# Mutating an antibody Fv against a phage protein

Target, a phage protein: MIKNSLQAKELAVILSVSKSKAGQIIRELNKELEDEGYIAIRGRIPVQLAREKFPYHGLSDERIMEALKKENE

Starting Fv, with each chain numbered sequentially: VH: QVQLQESGPGLVKPSQTLSLTCTVSGGSITSSNAYYSWIRQPPGKGLEWIGVILYGVSPNYSPSLKSRVSISWDTSKNQFSLKLSSVTPADTAVYYCARADVSRRRDGLDYWGQGTMVTVSS VL: QSALTQPPSVSGTPGQSVTISCAGANNDVVYYDYVSWYQQLPGTAPKLMIYKVSNRPSGIPDRFSGSKSGNTASLTISGLQAEDEADYYCASFGTSDPLVFGTGTKLTVL

Folding the sequences together gives this model.
């Protein structure tokens, strides 16, 4: 079963940004989750949160599965 | 309150580059929670998305226009701009800039400029 | 570019309800939880009426409601008023196109 969360490496592919920038984005989004009362996991964000935050980057199921597949290689 | 205003020439000759600027007030273009977009509407026709930019992330463009379009920032003026190269009369349209607030699981283009008519003609 | 199909026109009388459909052409229409609806009054910019299928932005009357069933989203306008006469566009995300607008519907209030 493929993971339901994204790490900086995977998010960097999806957004066409550096891994460092993707890591910064993950930290910012996890701060928002915590501010809303959710438990955030360091270094990862849920796939559904990524869909909600980056709707205009074409986060189709195909693109998300492609990014997760690269991590498993 | 966020406001957007398009500016640029209303007439462009074929083969030239169309260049428009959107000035944003009441909100920051460097927000990580706001996408900024260009949309166009040929006279009497529907809306066509051109592209979108989020500060600190690569732009995303309509596949049909990707080879001719770029969207860029001027953060000192709180502006973003559209360049569309090699225009033809088919690029005649009203051009809109717009914002999407994606904070708190929202989406949709919630603020639009008034639009500016650009005619491509010899 | 993929398109979302809308009826070209709908009409109603003041006080009635009308529904405007928005359908993907095939299974490549992206997740329908991200459907938005825009009203465009003559000579003006579009205005966001509904986002994420059924959510109203602040300031939008509750007589505007959105829903979905299968590959079809719907905008319903109850208590129709003369000022509702406009063009209406849905939008969503395609697998190939990050944003896709519907073909547009002209609403006439009789």
């Amino acid at each position: 079963m493929i993971k339901n969360s994204l790490q900086a490496k995977e998010l960097a592919v999806i957004l066409s940004v550096s891994k460092s920038k993707a890591g910064q984005i993950i930290r910012e989004l996890n701060k928002e989750l915590e501010d809303e009362g959710y438990i955030a996991i360091r270094g990862r964000i849920p796939v559904q949160l990524a869909r909600e935050k980056f709707p205009y980057h074409g986060l189709s199921d195909e693109r998300i599965m492609e990014a997760l597949k690269k991590e498993n290689e | 309150q966020v406001q957007l205003q398009e500016s640029g020439p209303g007439l462009v000759k074929p083969s030239q580059t169309l260049s428009l600027t959107c000035t944003v007030s009441g909100g920051s273009i460097t927000s990580s929670n706001a996408y900024y977009s260009w949309i166009r509407q040929p006279p009497g026709k529907g809306l066509e998305w051109i592209g979108v930019i989020l500060y600190g992330v690569s732009p995303n463009y309509s596949p049909s226009l990707k080879s001719r379009v770029s969207i860029s920032w001027d953060t000192s003026k709180n502006q973003f701009s559209l360049k569309l190269s090699s225009v033809t009369p088919a690029d005649t349209a009203v051009y809109y800039c717009a914002r999407a607030d994606v904070s708190r699981r929202r989406d949709g283009l919630d603020y639009w400029g008034q639009g500016t008519m650009v005619t491509v003609s010899s | 570019q993929s398109a979302l199909t809308q009826p070209p026109s709908v009409s109603g009388t003041p006080g009635q309800s009308v529904t405007i459909s928005c359908a993907g052409a095939n299974n490549d229409v992206v997740y329908y939880d991200y459907v938005s609806w825009y009203q465009q009054l003559p000579g003006t910019a579009p205005k966001l009426m509904i986002y994420k299928v059924s959510n109203r932005p602040s300031g939008i009357p509750d007589r505007f409601s959105g829903s979905k069933s299968g590959n079809t989203a719907s905008l319903t306008i109850s208590g129709l008023q003369a000022e509702d006469e406009a063009d209406y566009y849905c939008a969503s995300f395609g697998t190939s196109d990050p944003l896709v607008f519907g073909t547009g519907t002209k609403l006439t209030v009789l």

Every structure described here, and every gain, loss or lack of change in stability, was estimated by computation rather than measured.

1. The first candidate combined heavy L54Y with light Y34L. Heavy L54, in CDR-H2, rested against target F54, while light Y34, in CDR-L1, only grazed target Q48, R51 and E52. The pair was predicted to leave stability about unchanged, so the starting design remained the running best. The new tyrosine still met target F54, and the leucine brushed target R51 and P55. Nearby, heavy Y35 traded its hydrogen bond to target H57 for one to the target K53 backbone, heavy S58 lost its hydrogen bonds, and heavy W49 reached target Y56. These gains and losses may have cancelled.

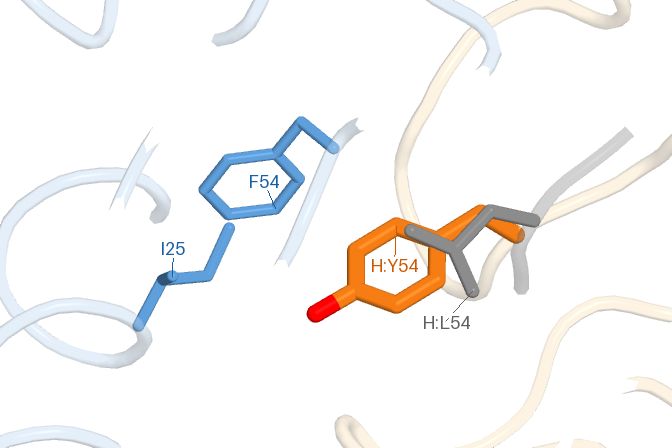
Heavy L54Y is shown with the old side chain in gray, the new one in orange, and target I25 and F54 in blue. Here and below, any dashes link polar atoms that lie close in one sampled model; a bond that most other predictions lack is treated as absent in the text.

2. Heavy L54Q/R105M altered both the leucine beside target F54 and a CDR-H3 arginine that formed salt bridges with target E36 and E52. This candidate was predicted to destabilize the complex and was dropped. Its binding geometry was too uncertain to interpret. Placing a polar amide against an aromatic ring could have been costly, as could removing the positive charge, but the two effects could not be separated.

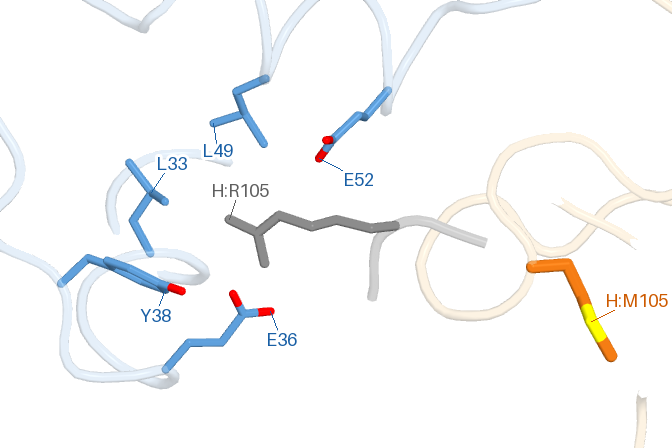
Heavy R105M is laid onto the earlier design's pose, with target L33, E36, Y38, L49 and E52.

3. Heavy Y35I replaced a CDR-H1 tyrosine that lay against target F54, Y56 and H57 and hydrogen-bonded to that histidine. The prediction was a destabilized complex, and the tyrosine stayed. No reliable arrangement of the partners emerged. Isoleucine is shorter, branches near the backbone and has no polar group, so it probably could supply neither the ring's flat surface nor its hydrogen bond.

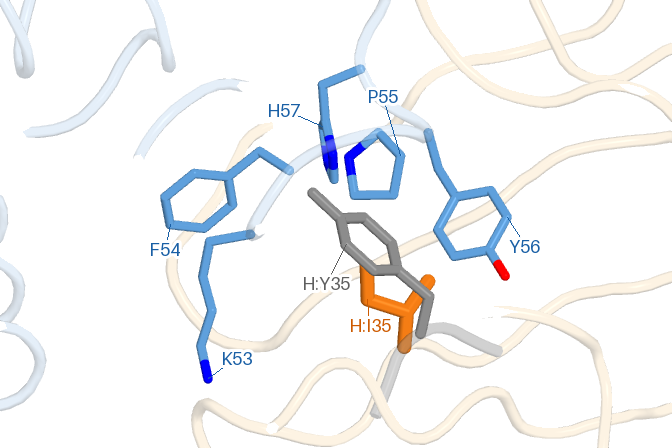
Heavy Y35I appears with target K53, F54, P55, Y56 and H57.

4. Next came heavy G56F/L109D. Heavy G56, in CDR-H2, made glancing contact with target V17 and K21, as heavy L109, in CDR-H3, did with target Y56. Together the mutations were predicted to destabilize the complex, and neither was kept. The model could not place this candidate with confidence. A bulky ring might have crowded the loop, or a carboxylate might have been poorly solvated near target Y56, but neither mutation could be blamed individually.

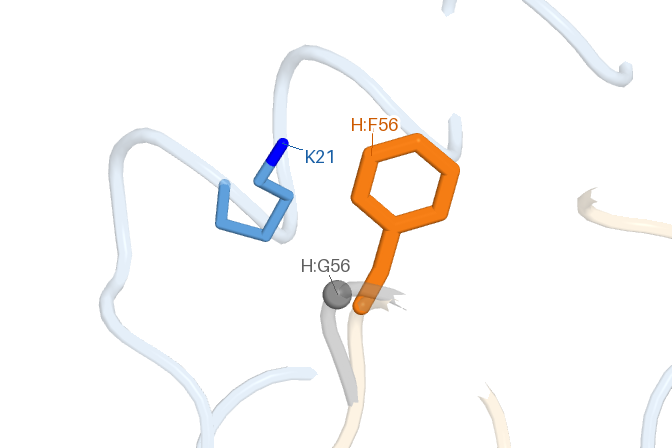
Heavy G56F is drawn with target K21.

5. Heavy R105P removed the arginine that paired with target E36 and E52. Predicted stability hardly moved, and the running best stood. Proline made no lasting contact with the target, but neighboring heavy R104 now formed a salt bridge with target E52 and leaned on target L49. The adjacent arginine apparently compensated, a reminder that a neutral result can conceal a rearranged interface.

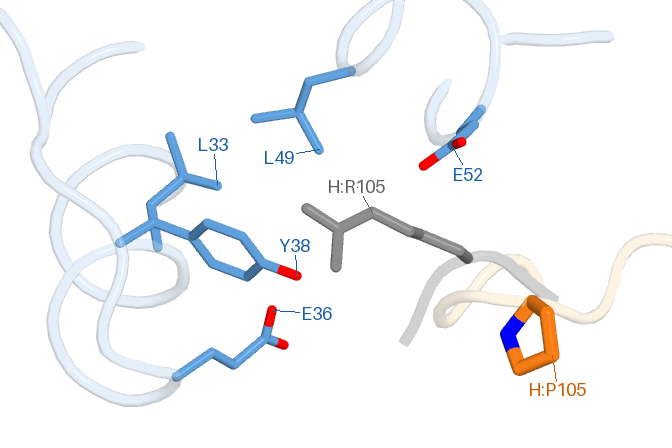
Heavy R105P is shown with target L33, E36, Y38, L49 and E52.

6. Light Y31W enlarged a CDR-L1 residue that only skimmed target R51. The predicted effect was neutral, and the mutation was not carried forward. Tryptophan spread across target R51, G58, L59 and S60. The contacts alone did not explain why this broader footprint brought no benefit.

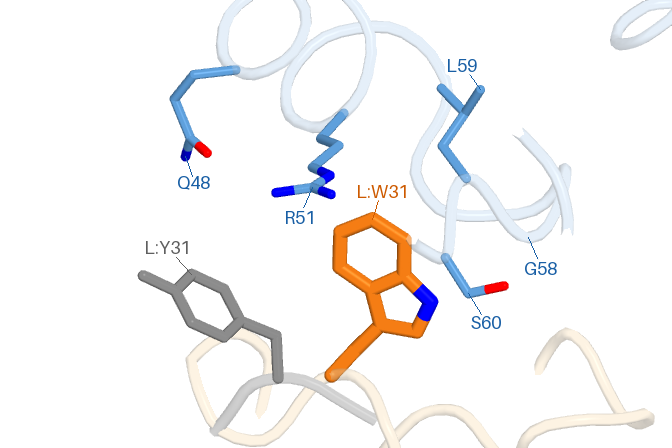
Light Y31W appears with target Q48, R51, G58, L59 and S60.

7. In CDR-H3, heavy S103N changed a serine that lay just within reach of target K53. The complex was predicted to be about as stable as before, so serine was retained. Asparagine touched the lysine just as lightly, although the backbone of heavy D107 gained a hydrogen bond to target Y56. Exchanging small polar residues probably mattered little at so marginal a contact.

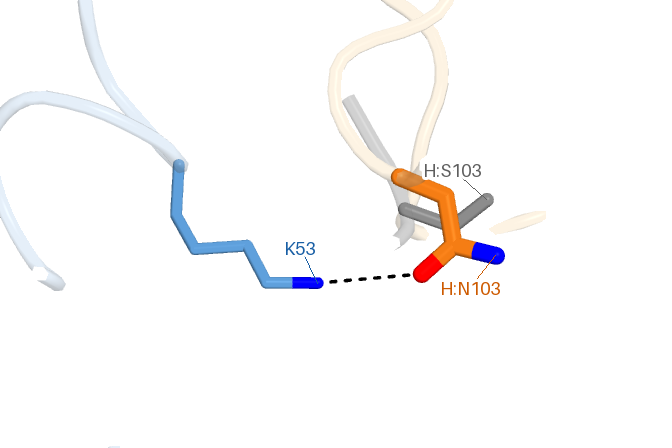
Heavy S103N is drawn with target K53.

8. Heavy N60G removed a CDR-H2 side chain that hydrogen-bonded to the backbone of target Y56. It was predicted to destabilize the complex and was set aside. With no dependable structure to inspect, the likeliest reading was that the hydrogen bond mattered, since glycine has no side chain to make it. Added backbone flexibility may also have contributed.

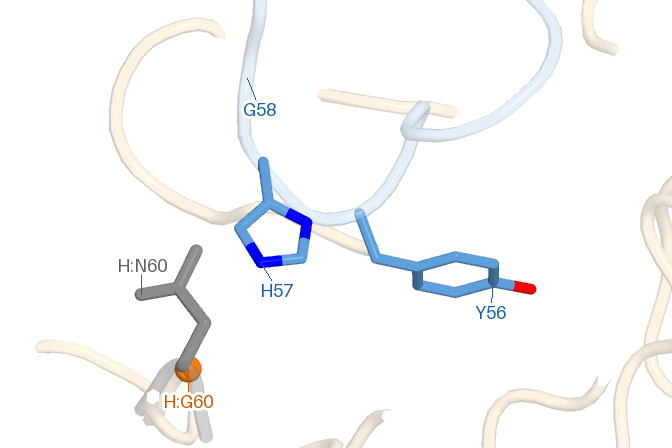
Heavy N60G is shown with target Y56, H57 and G58.

9. Heavy S58G changed a CDR-H2 serine that sat against target S16 and hydrogen-bonded to its backbone, while its own backbone bonded to target H57. This mutation was predicted to stabilize the complex greatly, and the candidate became the running best. Glycine kept the bond to target H57 and formed a direct backbone-to-backbone hydrogen bond with target L15. Its small size and wider range of backbone angles plausibly let the two main chains pair, outweighing the lost serine contacts.

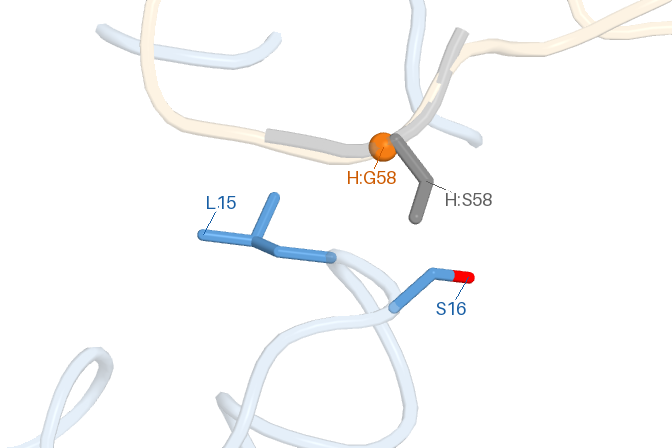
Heavy S58G appears with target L15 and S16.

10. On this new background, heavy R105I replaced an arginine that lay against target E52 and formed a salt bridge with it. Destabilization of the complex was predicted, so arginine stayed. Isoleucine found no consistent partner, although heavy V102 gained contact with target Y56 and light V30 with target S60. Unlike in the proline candidate, heavy R104 gained no replacement salt bridge. This suggested that pairing a charge with target E52 mattered more than which residue provided it, though the backgrounds differed.

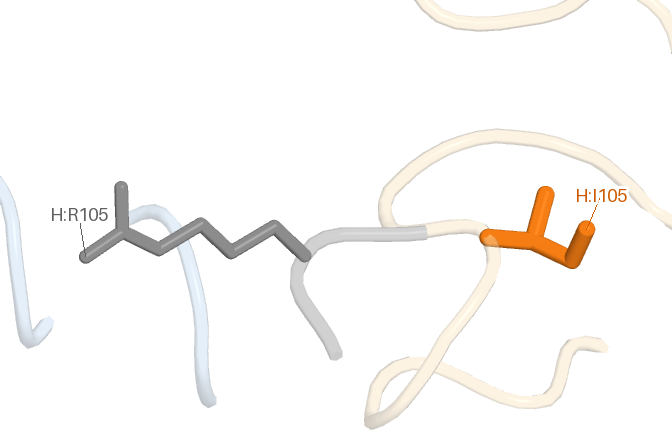
Heavy R105I is shown with the old binder laid onto the new pose and no target residue near enough to draw.

11. Heavy N60S shortened the asparagine that bonded to the target Y56 backbone and, in the running best, also touched target H57. No appreciable change in stability was predicted, and the running best stayed as it was. Serine reproduced both interactions. Set beside the glycine result, this suggested that the position needed a hydrogen-bonding side chain, with either a hydroxyl or an amide sufficing.

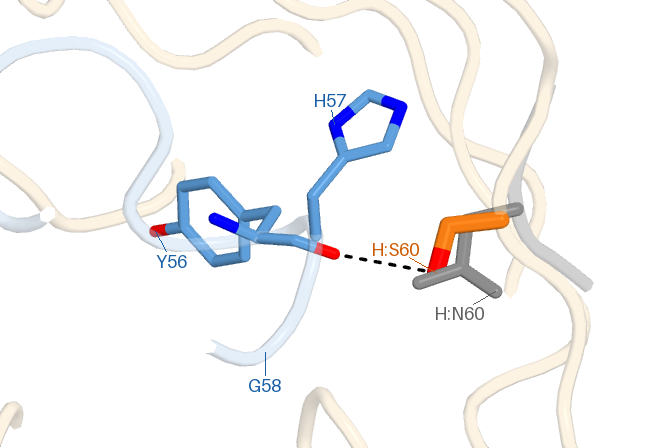
Heavy N60S is drawn with target Y56, H57 and G58.

12. Heavy L109F put an aromatic ring in place of the CDR-H3 leucine that scarcely reached target Y56. Predicted to stabilize the complex, it joined heavy S58G in the running best. Phenylalanine settled against target Y56, while heavy A100 lost its contact with that residue and heavy Y35 gained one with target P55. The larger, flatter side chain probably filled space beside the target tyrosine that leucine had left open.

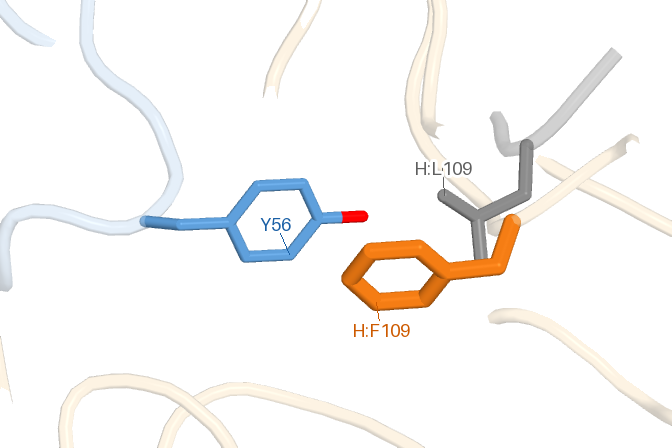
Heavy L109F appears with target Y56.

13. Heavy G108W changed the adjacent glycine, whose backbone by then hydrogen-bonded to target Y56. The mutation was predicted to destabilize the complex and was discarded. Tryptophan made only faint contact with that tyrosine, and the hydrogen bond passed to the heavy D107 backbone. Heavy R105 no longer pressed against target E52, and light Y31 replaced light Y32 against target S60. The bulky residue seemed to have displaced the loop without adding useful packing.

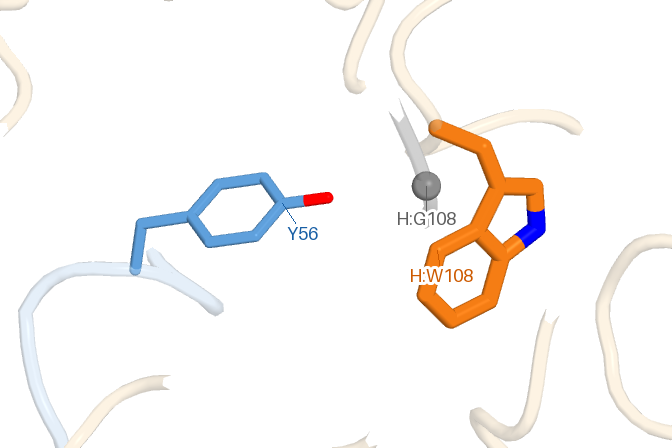
Heavy G108W is shown with target Y56.

14. Heavy D107T exchanged a CDR-H3 aspartate that lightly touched target Y56. The candidate was predicted to be about as stable as the running best and was not adopted. Threonine rested on target P55, but light Y32 lost a hydrogen bond to the target D61 backbone. One change may have offset the other.

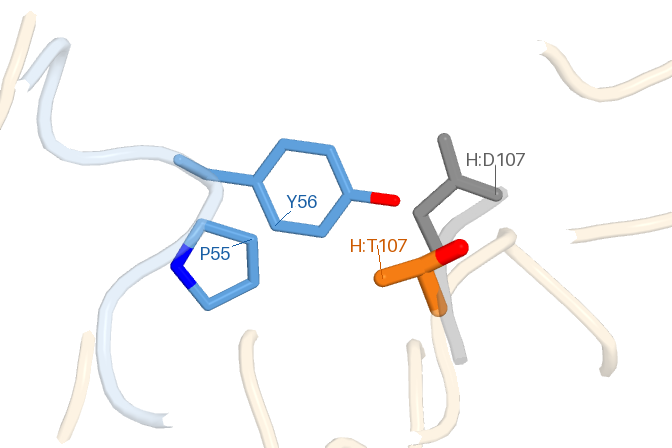
Heavy D107T is drawn with target P55 and Y56.

15. Heavy Y35H/N60S changed residues in CDR-H1 and CDR-H2. The tyrosine contacted target F54, P55, Y56 and H57 and hydrogen-bonded to the histidine, while the asparagine bonded to the target Y56 backbone and touched target H57. The pair was predicted to stabilize the complex, and both mutations entered the running best. Heavy H35 lay against target Y56 and bonded to the target K53 backbone, while heavy S60 preserved the asparagine's interactions. Heavy A100 regained target Y56, heavy V102 reached target K53, and light F93 met target R51. Because heavy N60S alone had been neutral, histidine was the likelier contributor, perhaps because its smaller polar ring let neighbors close in. That comparison preceded heavy L109F, however, so a joint effect remained possible.

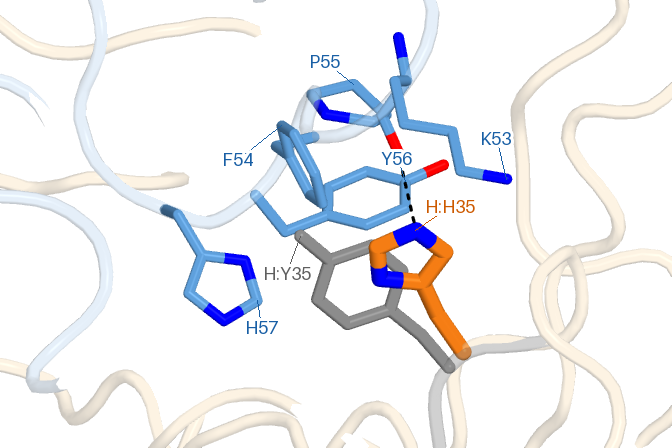
Heavy Y35H appears with target K53, F54, P55, Y56 and H57.

The best design overall carried heavy Y35H/S58G/N60S/L109F. Its interface was modelled with confidence, and its mutations were predicted to stabilize the complex greatly relative to the start.

Final Fv: VH: QVQLQESGPGLVKPSQTLSLTCTVSGGSITSSNAHYSWIRQPPGKGLEWIGVILYGVGPSYSPSLKSRVSISWDTSKNQFSLKLSSVTPADTAVYYCARADVSRRRDGFDYWGQGTMVTVSS VL: QSALTQPPSVSGTPGQSVTISCAGANNDVVYYDYVSWYQQLPGTAPKLMIYKVSNRPSGIPDRFSGSKSGNTASLTISGLQAEDEADYYCASFGTSDPLVFGTGTKLTVL

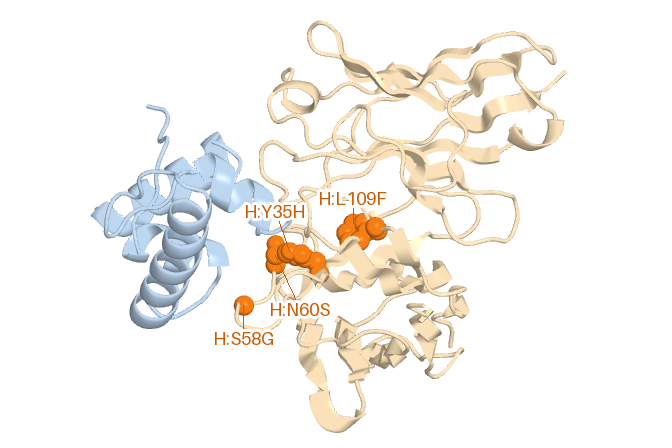
The whole final complex is shown with the target in pale blue, the binder in pale orange, and side chains that differ from the start as orange spheres.

The predictions favored a binder that surrounded the target loop from F54 to H57, especially Y56. That meant a phenylalanine at heavy 109, a hydrogen-bonding ring such as histidine at heavy 35, and a small polar side chain at heavy 60, with nonpolar support from heavy V52, L54 and A100 and light L99. They also favored glycine at heavy 58, for backbone pairing with target L15, glycine at heavy 108, and a positive charge within reach of target E52. Extra contact at light 31 or heavy 107 brought no clear gain. The changes to avoid were isoleucine at heavy 35, removal of the side chain at heavy 60, bulk at heavy 108, and loss of the heavy R105 salt bridge without a replacement.